Changing a nanobody against pear profilin

The target was profilin from pear (Pyrus communis), a small actin-binding protein. The site lay mainly on the helices at the two ends of its chain, which present a mix of aromatic and charged side chains.

Target sequence: SWQAYVDDHLMCDIDGHHLTAAAILGHDGSVWAQSSTFPKFKPEEITAIMKDFDEPGSLAPTGLHLGGTKYMVIQGEGGAVIRGKKGSGGVTVKKTSQALVFGIYEEPLTPGQCNMIVERLGDYLIDQGL

Starting nanobody: DVQLVESGGGSVQAGGSLRLSCAASGKISRIRTMGWFRQAPGKEREGVAAGNTGSDFTYYADSVKGRFTVSLDNAENTVYLQMNSLKPEDTALYYCAAGWFPIRPKFSERFVDYWGQGTQVTVSS

Predicted structure:
Amino acid sequence: SWQAYVDDHLMCDIDGHHLTAAAILGHDGSVWAQSSTFPKFKPEEITAIMKDFDEPGSLAPTGLHLGGTKYMVIQGEGGAVIRGKKGSGGVTVKKTSQALVFGIYEEPLTPGQCNMIVERLGDYLIDQGL
Amino acid sequence: DVQLVESGGGSVQAGGSLRLSCAASGKISRIRTMGWFRQAPGKEREGVAAGNTGSDFTYYADSVKGRFTVSLDNAENTVYLQMNSLKPEDTALYYCAAGWFPIRPKFSERFVDYWGQGTQVTVSS
């Protein structure tokens, strides 16, 4: 199930820690699965994220907003990955053919660990045509 | 943290049968796929057969369909490969493989998380 991807592959143990929150959404913002901790978000936030995937760089001037939290957009991979930072935490968003994979982290989890977890699931879904 | 131990390899004549076993131990609760790869001398390693621990879905390479059967015993955390009608071209080192992601419909080395040491299968004419 889609919830198993969130529970087993995003919220998994990473050296004694885990992501703060995770979700898998459709490109239209519909929730396919999410952790209980995933913030309540607005459709406009997802529309803006999808716009950046279509037109890389569109979020840089204004930031990535998710659940009312603003993240400074940092180096990503245009059309594929958007990475955001706020204080000691951040967010990674990976686009697949059909979905958006989100991971939110705080210290002591590192940006690299969050990126690896989110992007590996995303790459797996792409490989499977999803 | 996960160990895979293969057994059942050996030498047989063409047309014969062998049954490979691979037992998993350690932190096995996250494993979703178990299966087999093989590597013949001078060739790249290729996926042979695999199954998911949480469903009846199975993968077979075209070259082995109808001759090989993969099965999983979740109670024993063991994957088997029944190899019938063996051909000399089936000669290879067979590796047990396990991963966190289920197969659907591809079985790719890229997403294998754990490997066994391999067990030799030799098929003579």

All structures and binding outcomes here are computational estimates, and none was measured. Residues are numbered sequentially along each chain, without an antibody numbering scheme.

The starting binder, a 125-residue VHH and the first running best, met the target through two loops: CDR1, with Arg30 and Arg32, and the long CDR3, which supplied the other contacts.

Design 1. The changes p.Pro102Phe/p.Lys106His/p.Arg110Asp were predicted to diminish binding. In CDR3, Pro102 had made a backbone hydrogen bond to target Tyr124, Lys106 had grazed target Asp127 and Gln128, and Arg110 had formed a salt bridge with target Asp123. The variant could not be placed reliably. Setting one aspartate opposite another may have caused repulsion.

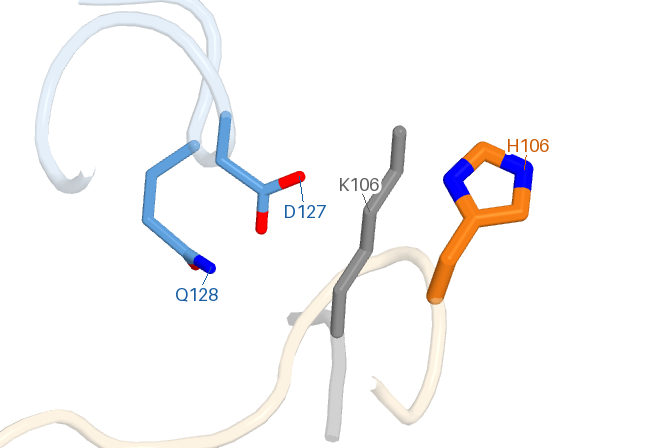
Binder p.Lys106His overlaid on the earlier pose near target Asp127 and Gln128, with the old side chain gray, the new one orange and target residues blue. Dashes in these pictures mark polar contacts in a single prediction; the discussion ignores those that don't recur across predictions.

Design 2. Combining p.Arg30Asn/p.Phe101Leu/p.Phe111Asn was computed to be unfavorable. Arg30 had rested against target Cys12. Phe101 had nestled among target His9, Arg120, Leu121 and Tyr124, while Phe111 covered target Asp123, Tyr124 and Asp127. No dependable complex emerged, plausibly because both rings flanking Tyr124 were lost together.

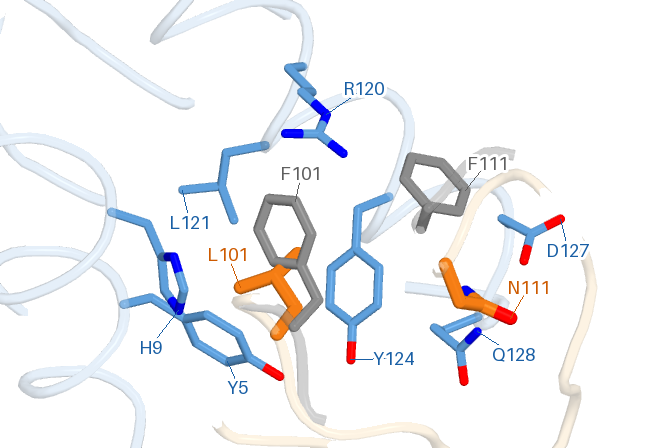
Binder p.Phe101Leu/p.Phe111Asn overlaid on the earlier pose near target His9, Tyr124 and Asp127.

Design 3. With p.Arg110Gln/p.Val112Leu/p.Asp113Gly, predicted binding diminished. Arg110 and Asp113 had paired with target Asp123 and Arg120, respectively, whereas Val112 had no consistent contact. Neutral replacements cannot form those salt bridges, which may explain why the binder's position became uncertain.

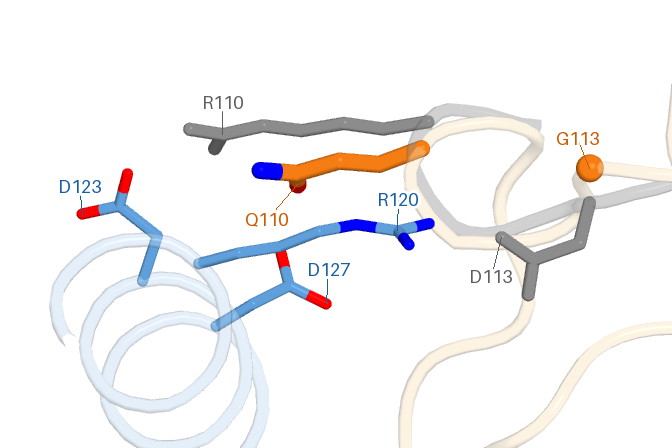
Binder p.Arg110Gln/p.Asp113Gly overlaid on the earlier pose near target Arg120 and Asp123.

Design 4. The set p.Phe101Leu/p.Ile103Val/p.Asp113Lys was computed to be unfavorable. It removed the ring beside target His9 and Leu121, shortened a residue that only brushed target Tyr124, and put a positive charge where Asp113 had met target Arg120. Poorer packing and repulsion were both plausible, but the modelled complex was too uncertain to check either.

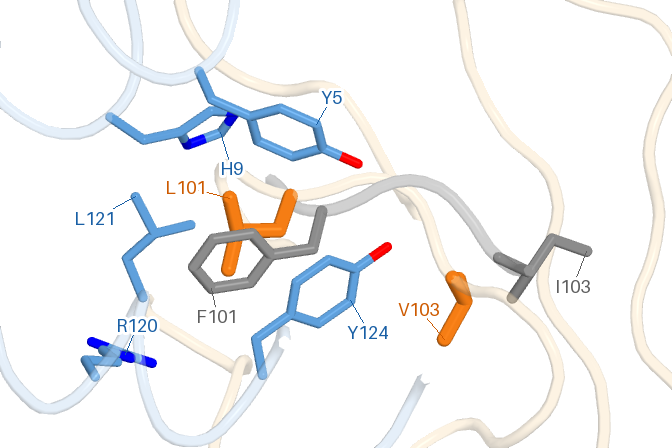
Binder p.Phe101Leu/p.Ile103Val near target His9, Leu121 and Tyr124.

Design 5. Two threonines, p.Ile103Thr/p.Arg110Thr, were predicted to diminish binding, and left no trustworthy binding geometry. Ile103 had been peripheral, so suspicion fell more on position 110, where short, uncharged threonine could not replace the salt bridge to target Asp123.

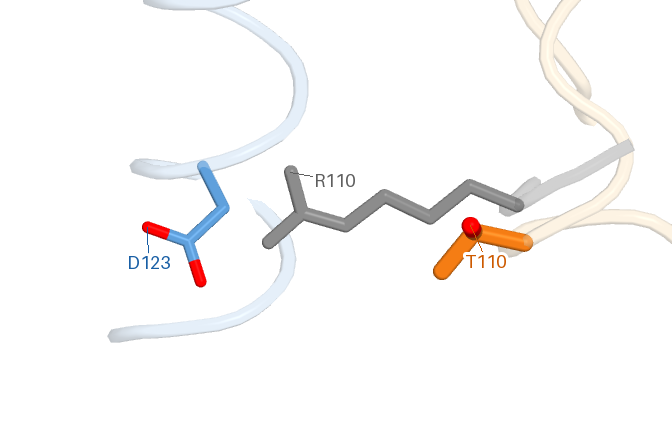
Binder p.Arg110Thr overlaid on the earlier pose near target Asp123.

Design 6. For p.Arg30Ile/p.Phe101Val, the computed effect was unfavorable. Arg30 had leaned on target Cys12, and Phe101 had spanned both helices, from target His9 to Tyr124. Valine probably had too little reach to do the same, although the unresolved placement left the blame shared.

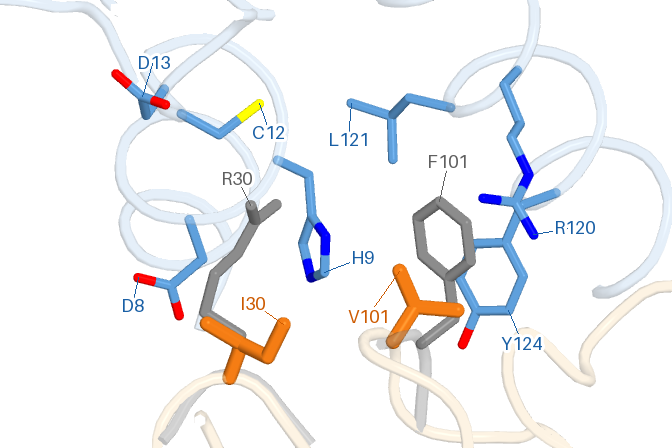
Binder p.Arg30Ile/p.Phe101Val overlaid on the earlier pose near target His9, Cys12 and Tyr124.

Design 7. The pair p.Arg32Tyr/p.Trp100Asp diminished predicted binding. Arg32 had formed a salt bridge with target Asp8, and Trp100 a backbone hydrogen bond to target His9. The variant found no convincing position. Removing a positive charge while adding a negative one probably suited the surroundings of Asp8 poorly.

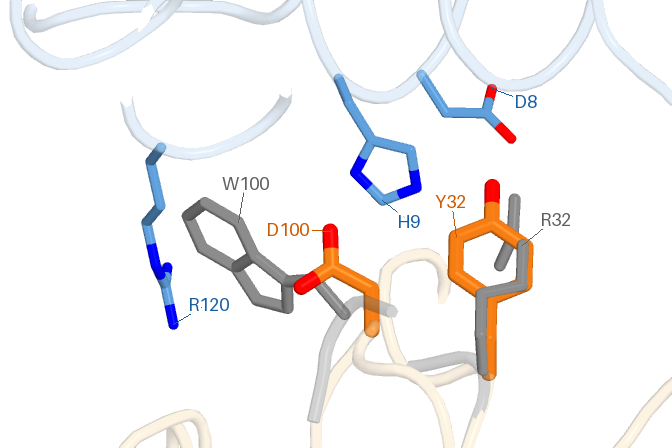
Binder p.Arg32Tyr/p.Trp100Asp overlaid on the earlier pose near target Asp8 and His9.

Design 8. Introducing p.Pro102Val/p.Ile103Ser was computed to be unfavorable, with no reliable arrangement of the two proteins. Both residues had sat by target Tyr124, Pro102 bonding through its backbone and Ile103 making only glancing contact. Valine could in principle keep such a bond, so the contacts did not explain this result.

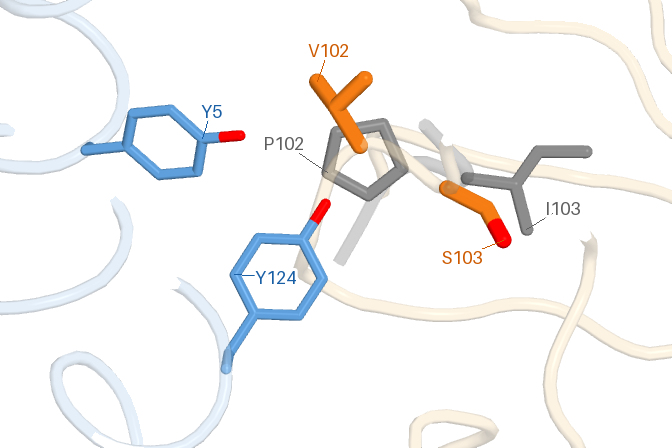
Binder p.Pro102Val/p.Ile103Ser near target Tyr5 and Tyr124.

Design 9. The changes p.Pro102Ala/p.Phe111Leu were predicted to diminish binding. Pro102 had hydrogen-bonded to target Tyr124, and Phe111 had lain across target Asp123, Tyr124 and Asp127. Leucine is hydrophobic but lacks a broad, flat face, which might have mattered. The complex was too uncertain to show the new contacts.

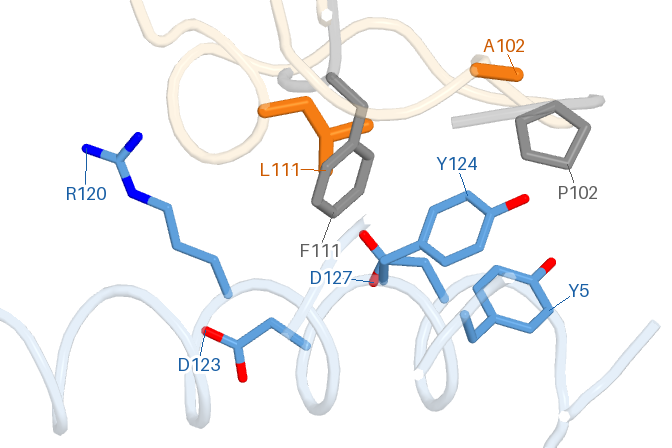
Binder p.Pro102Ala/p.Phe111Leu near target Tyr5, Asp123, Tyr124 and Asp127.

Design 10. Making p.Phe101Pro/p.Phe111Gly/p.Asp113Phe was computed to be unfavorable. Both rings around target Tyr124 disappeared, as did the charge that had paired with target Arg120. Those losses, perhaps with an altered loop shape from proline and glycine, could account for the lack of a credible complex.

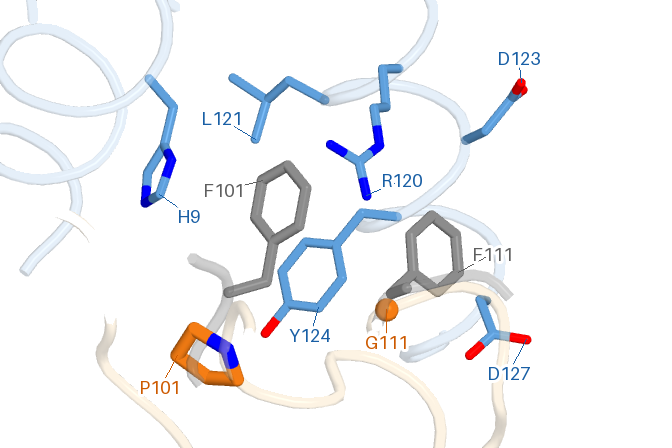
Binder p.Phe101Pro/p.Phe111Gly overlaid on the earlier pose near target His9, Tyr124 and Asp127.

Design 11. Two alanines, p.Pro102Ala/p.Pro105Ala, were predicted to boost binding. Ala102 kept the backbone hydrogen bond to target Tyr124 and added one to target Tyr5. Where Pro105 had merely skimmed target Gln128, Ala105 settled against it and bonded through its backbone. Binder Lys106 gained packing and a salt bridge with target Asp127, and binder Ser108 a hydrogen bond to it.

Replacing proline frees a backbone NH and loosens the chain, which may have let CDR3 fit more closely. Ala102 had also appeared in design 9, so its accompanying change evidently mattered. Both alanines were carried forward in the new running best.

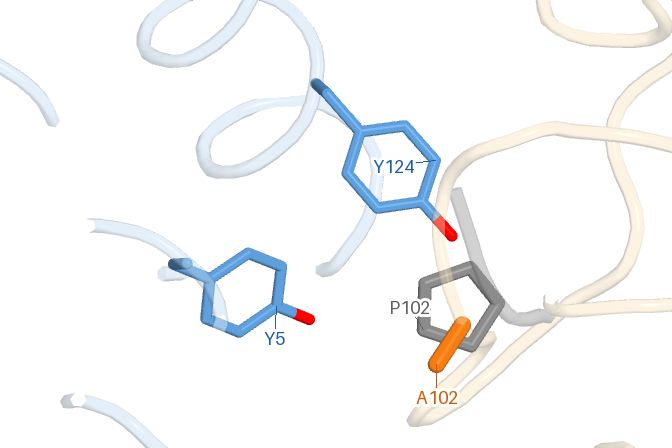
Binder p.Pro102Ala near target Tyr5 and Tyr124.

Design 12. The computed effect of p.Phe101Tyr/p.Arg110Leu was strongly unfavorable. A hydroxyl was added to the ring seated among target His9, Arg120, Leu121 and Tyr124, and the charge facing target Asp123 was removed. Crowding or the forfeited salt bridge could each explain why the binder no longer had a dependable position.

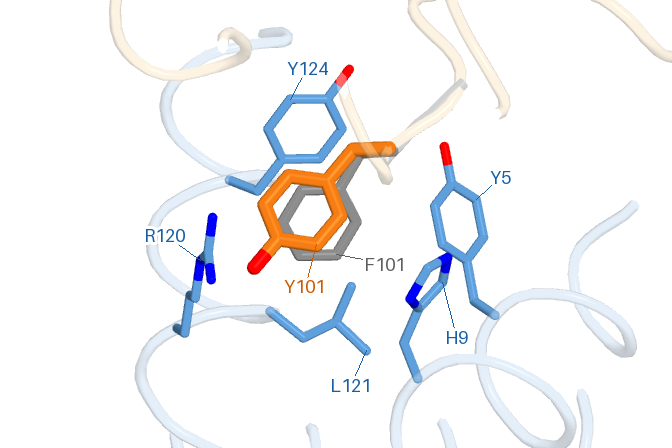
Binder p.Phe101Tyr overlaid on the earlier pose near target His9, Arg120, Leu121 and Tyr124.

Design 13. With p.Ile103Leu/p.Arg104Gln, predicted binding was boosted. Leu103, like isoleucine, only grazed target Tyr124 and Gln128. Arg104 had lain against target Trp2 and Tyr5. Gln104 gave up Trp2 but hydrogen-bonded to Tyr5, fitted against target Tyr5, Gln128 and Leu130, and kept the backbone bond to Gln128. A neutral hydrogen-bonding side chain may have suited this partly hydrophobic spot. Both changes joined the running best.

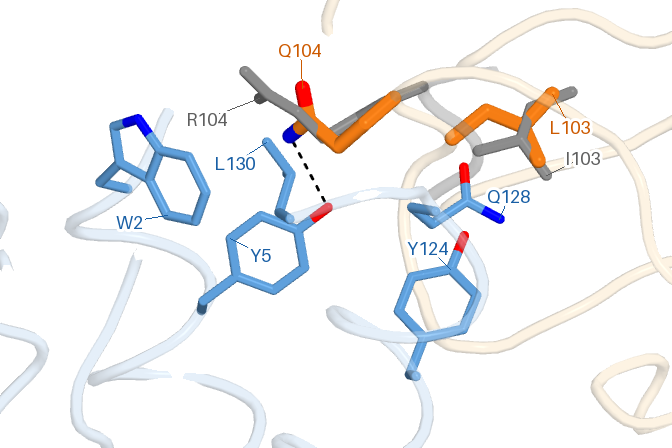
Binder p.Ile103Leu/p.Arg104Gln near target Trp2, Tyr5, Gln128 and Leu130.

Design 14. The set p.Ile28Thr/p.Gly99Leu/p.Gln104Tyr was predicted to boost binding greatly. Position 28 in CDR1 made no lasting contact before or after. Leu99 reached target Tyr124, which glycine had not. Tyr104 preserved glutamine's contacts and also pressed against Tyr124, so fuller burial of that ring was a plausible shared benefit.

Elsewhere, binder Arg30 gained a hydrogen bond to the backbone of target Asp8, and binder Trp100 packed against target His9. Binder Phe101 and Ala105 lost their packing with target Arg120 and Gln128, respectively. All three changes entered the running best.

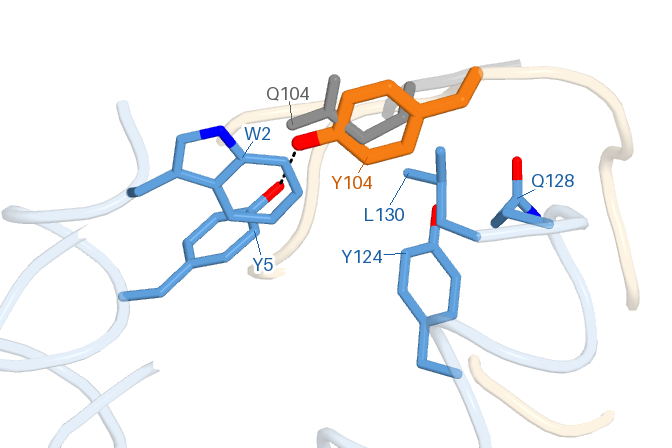
Binder p.Gln104Tyr near target Tyr5, Tyr124, Gln128 and Leu130.

Design 15. Combining p.Leu99Ser/p.Tyr104Ile/p.Phe111Tyr was computed to be highly unfavorable. Ser99 lost touch with target Tyr124. Ile104 retained the packing partners and backbone bond but could not hydrogen-bond to target Tyr5 through its side chain. Tyr111 bonded to the backbone of target Asp123 and Tyr124 while ceasing to pack against Asp123.

The recent contacts of binder Arg30 and Trp100 also vanished, and binder Phe101 traded target Tyr5 for Arg120. The new hydrogen bonds apparently could not offset these losses.

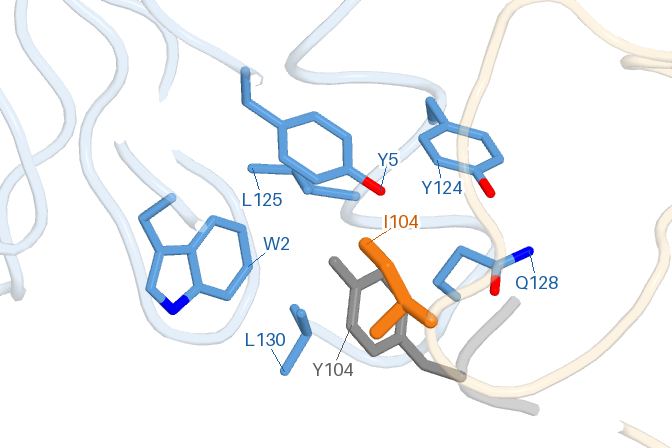
Binder p.Tyr104Ile near target Tyr5, Tyr124, Gln128 and Leu130.

Design 16. The changes p.Ala102Ser/p.Leu103Ile were predicted to diminish binding. Ser102 kept the backbone bonds to target Tyr5 and Tyr124, and Ile103 remained at the margin. However, binder Tyr104 no longer packed against Tyr124, suggesting a small loop shift that could not be assigned to either change.

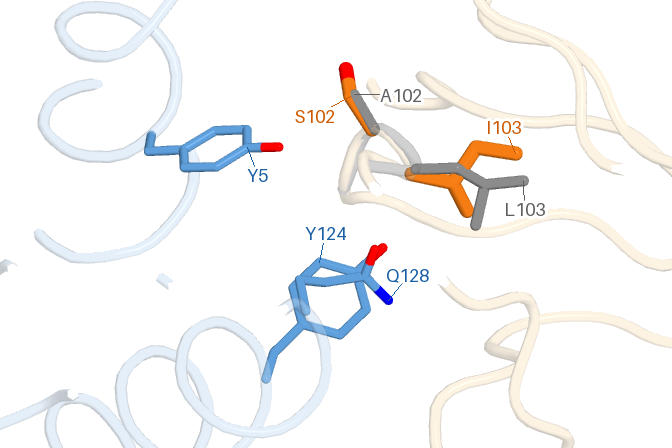
Binder p.Ala102Ser/p.Leu103Ile near target Tyr5, Tyr124 and Gln128.

The best design overall was design 14, which carried p.Ile28Thr/p.Gly99Leu/p.Pro102Ala/p.Ile103Leu/p.Arg104Tyr/p.Pro105Ala relative to the start. Its interface was modelled with confidence, and its predicted binding was far better than that of the starting nanobody.

Final sequence: DVQLVESGGGSVQAGGSLRLSCAASGKTSRIRTMGWFRQAPGKEREGVAAGNTGSDFTYYADSVKGRFTVSLDNAENTVYLQMNSLKPEDTALYYCAALWFALYAKFSERFVDYWGQGTQVTVSS

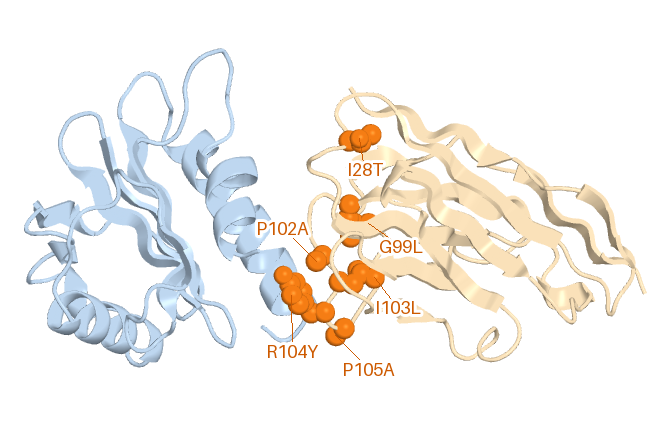
The whole final complex, with the target pale blue, the binder pale orange and side chains that differ from the start as orange spheres.

For this target, the predictions favored surrounding Tyr124 with hydrophobic and aromatic binder side chains: Leu99, Phe101, Tyr104 and Phe111. Binder Trp100 and Phe101 covered target His9, while tyrosine at 104 combined packing against target Leu130 with a hydrogen bond to target Tyr5. Alanines at binder positions 102 and 105 accompanied backbone bonds to target Tyr5, Tyr124 and Gln128.

Around that core, they favored complementary charges: binder Arg32 opposite target Asp8, Arg110 opposite target Asp123, and Asp113 opposite target Arg120. Binder Arg30 added a hydrogen bond at target Asp8, and binder Lys106 and Ser108 engaged target Asp127.

The predictions argued against neutralizing or reversing the salt bridges, replacing either phenylalanine, even with tyrosine, and giving up leucine at 99 or the hydrogen-bonding group at 104. Because every design combined changes, these preferences remain inferences about individual positions.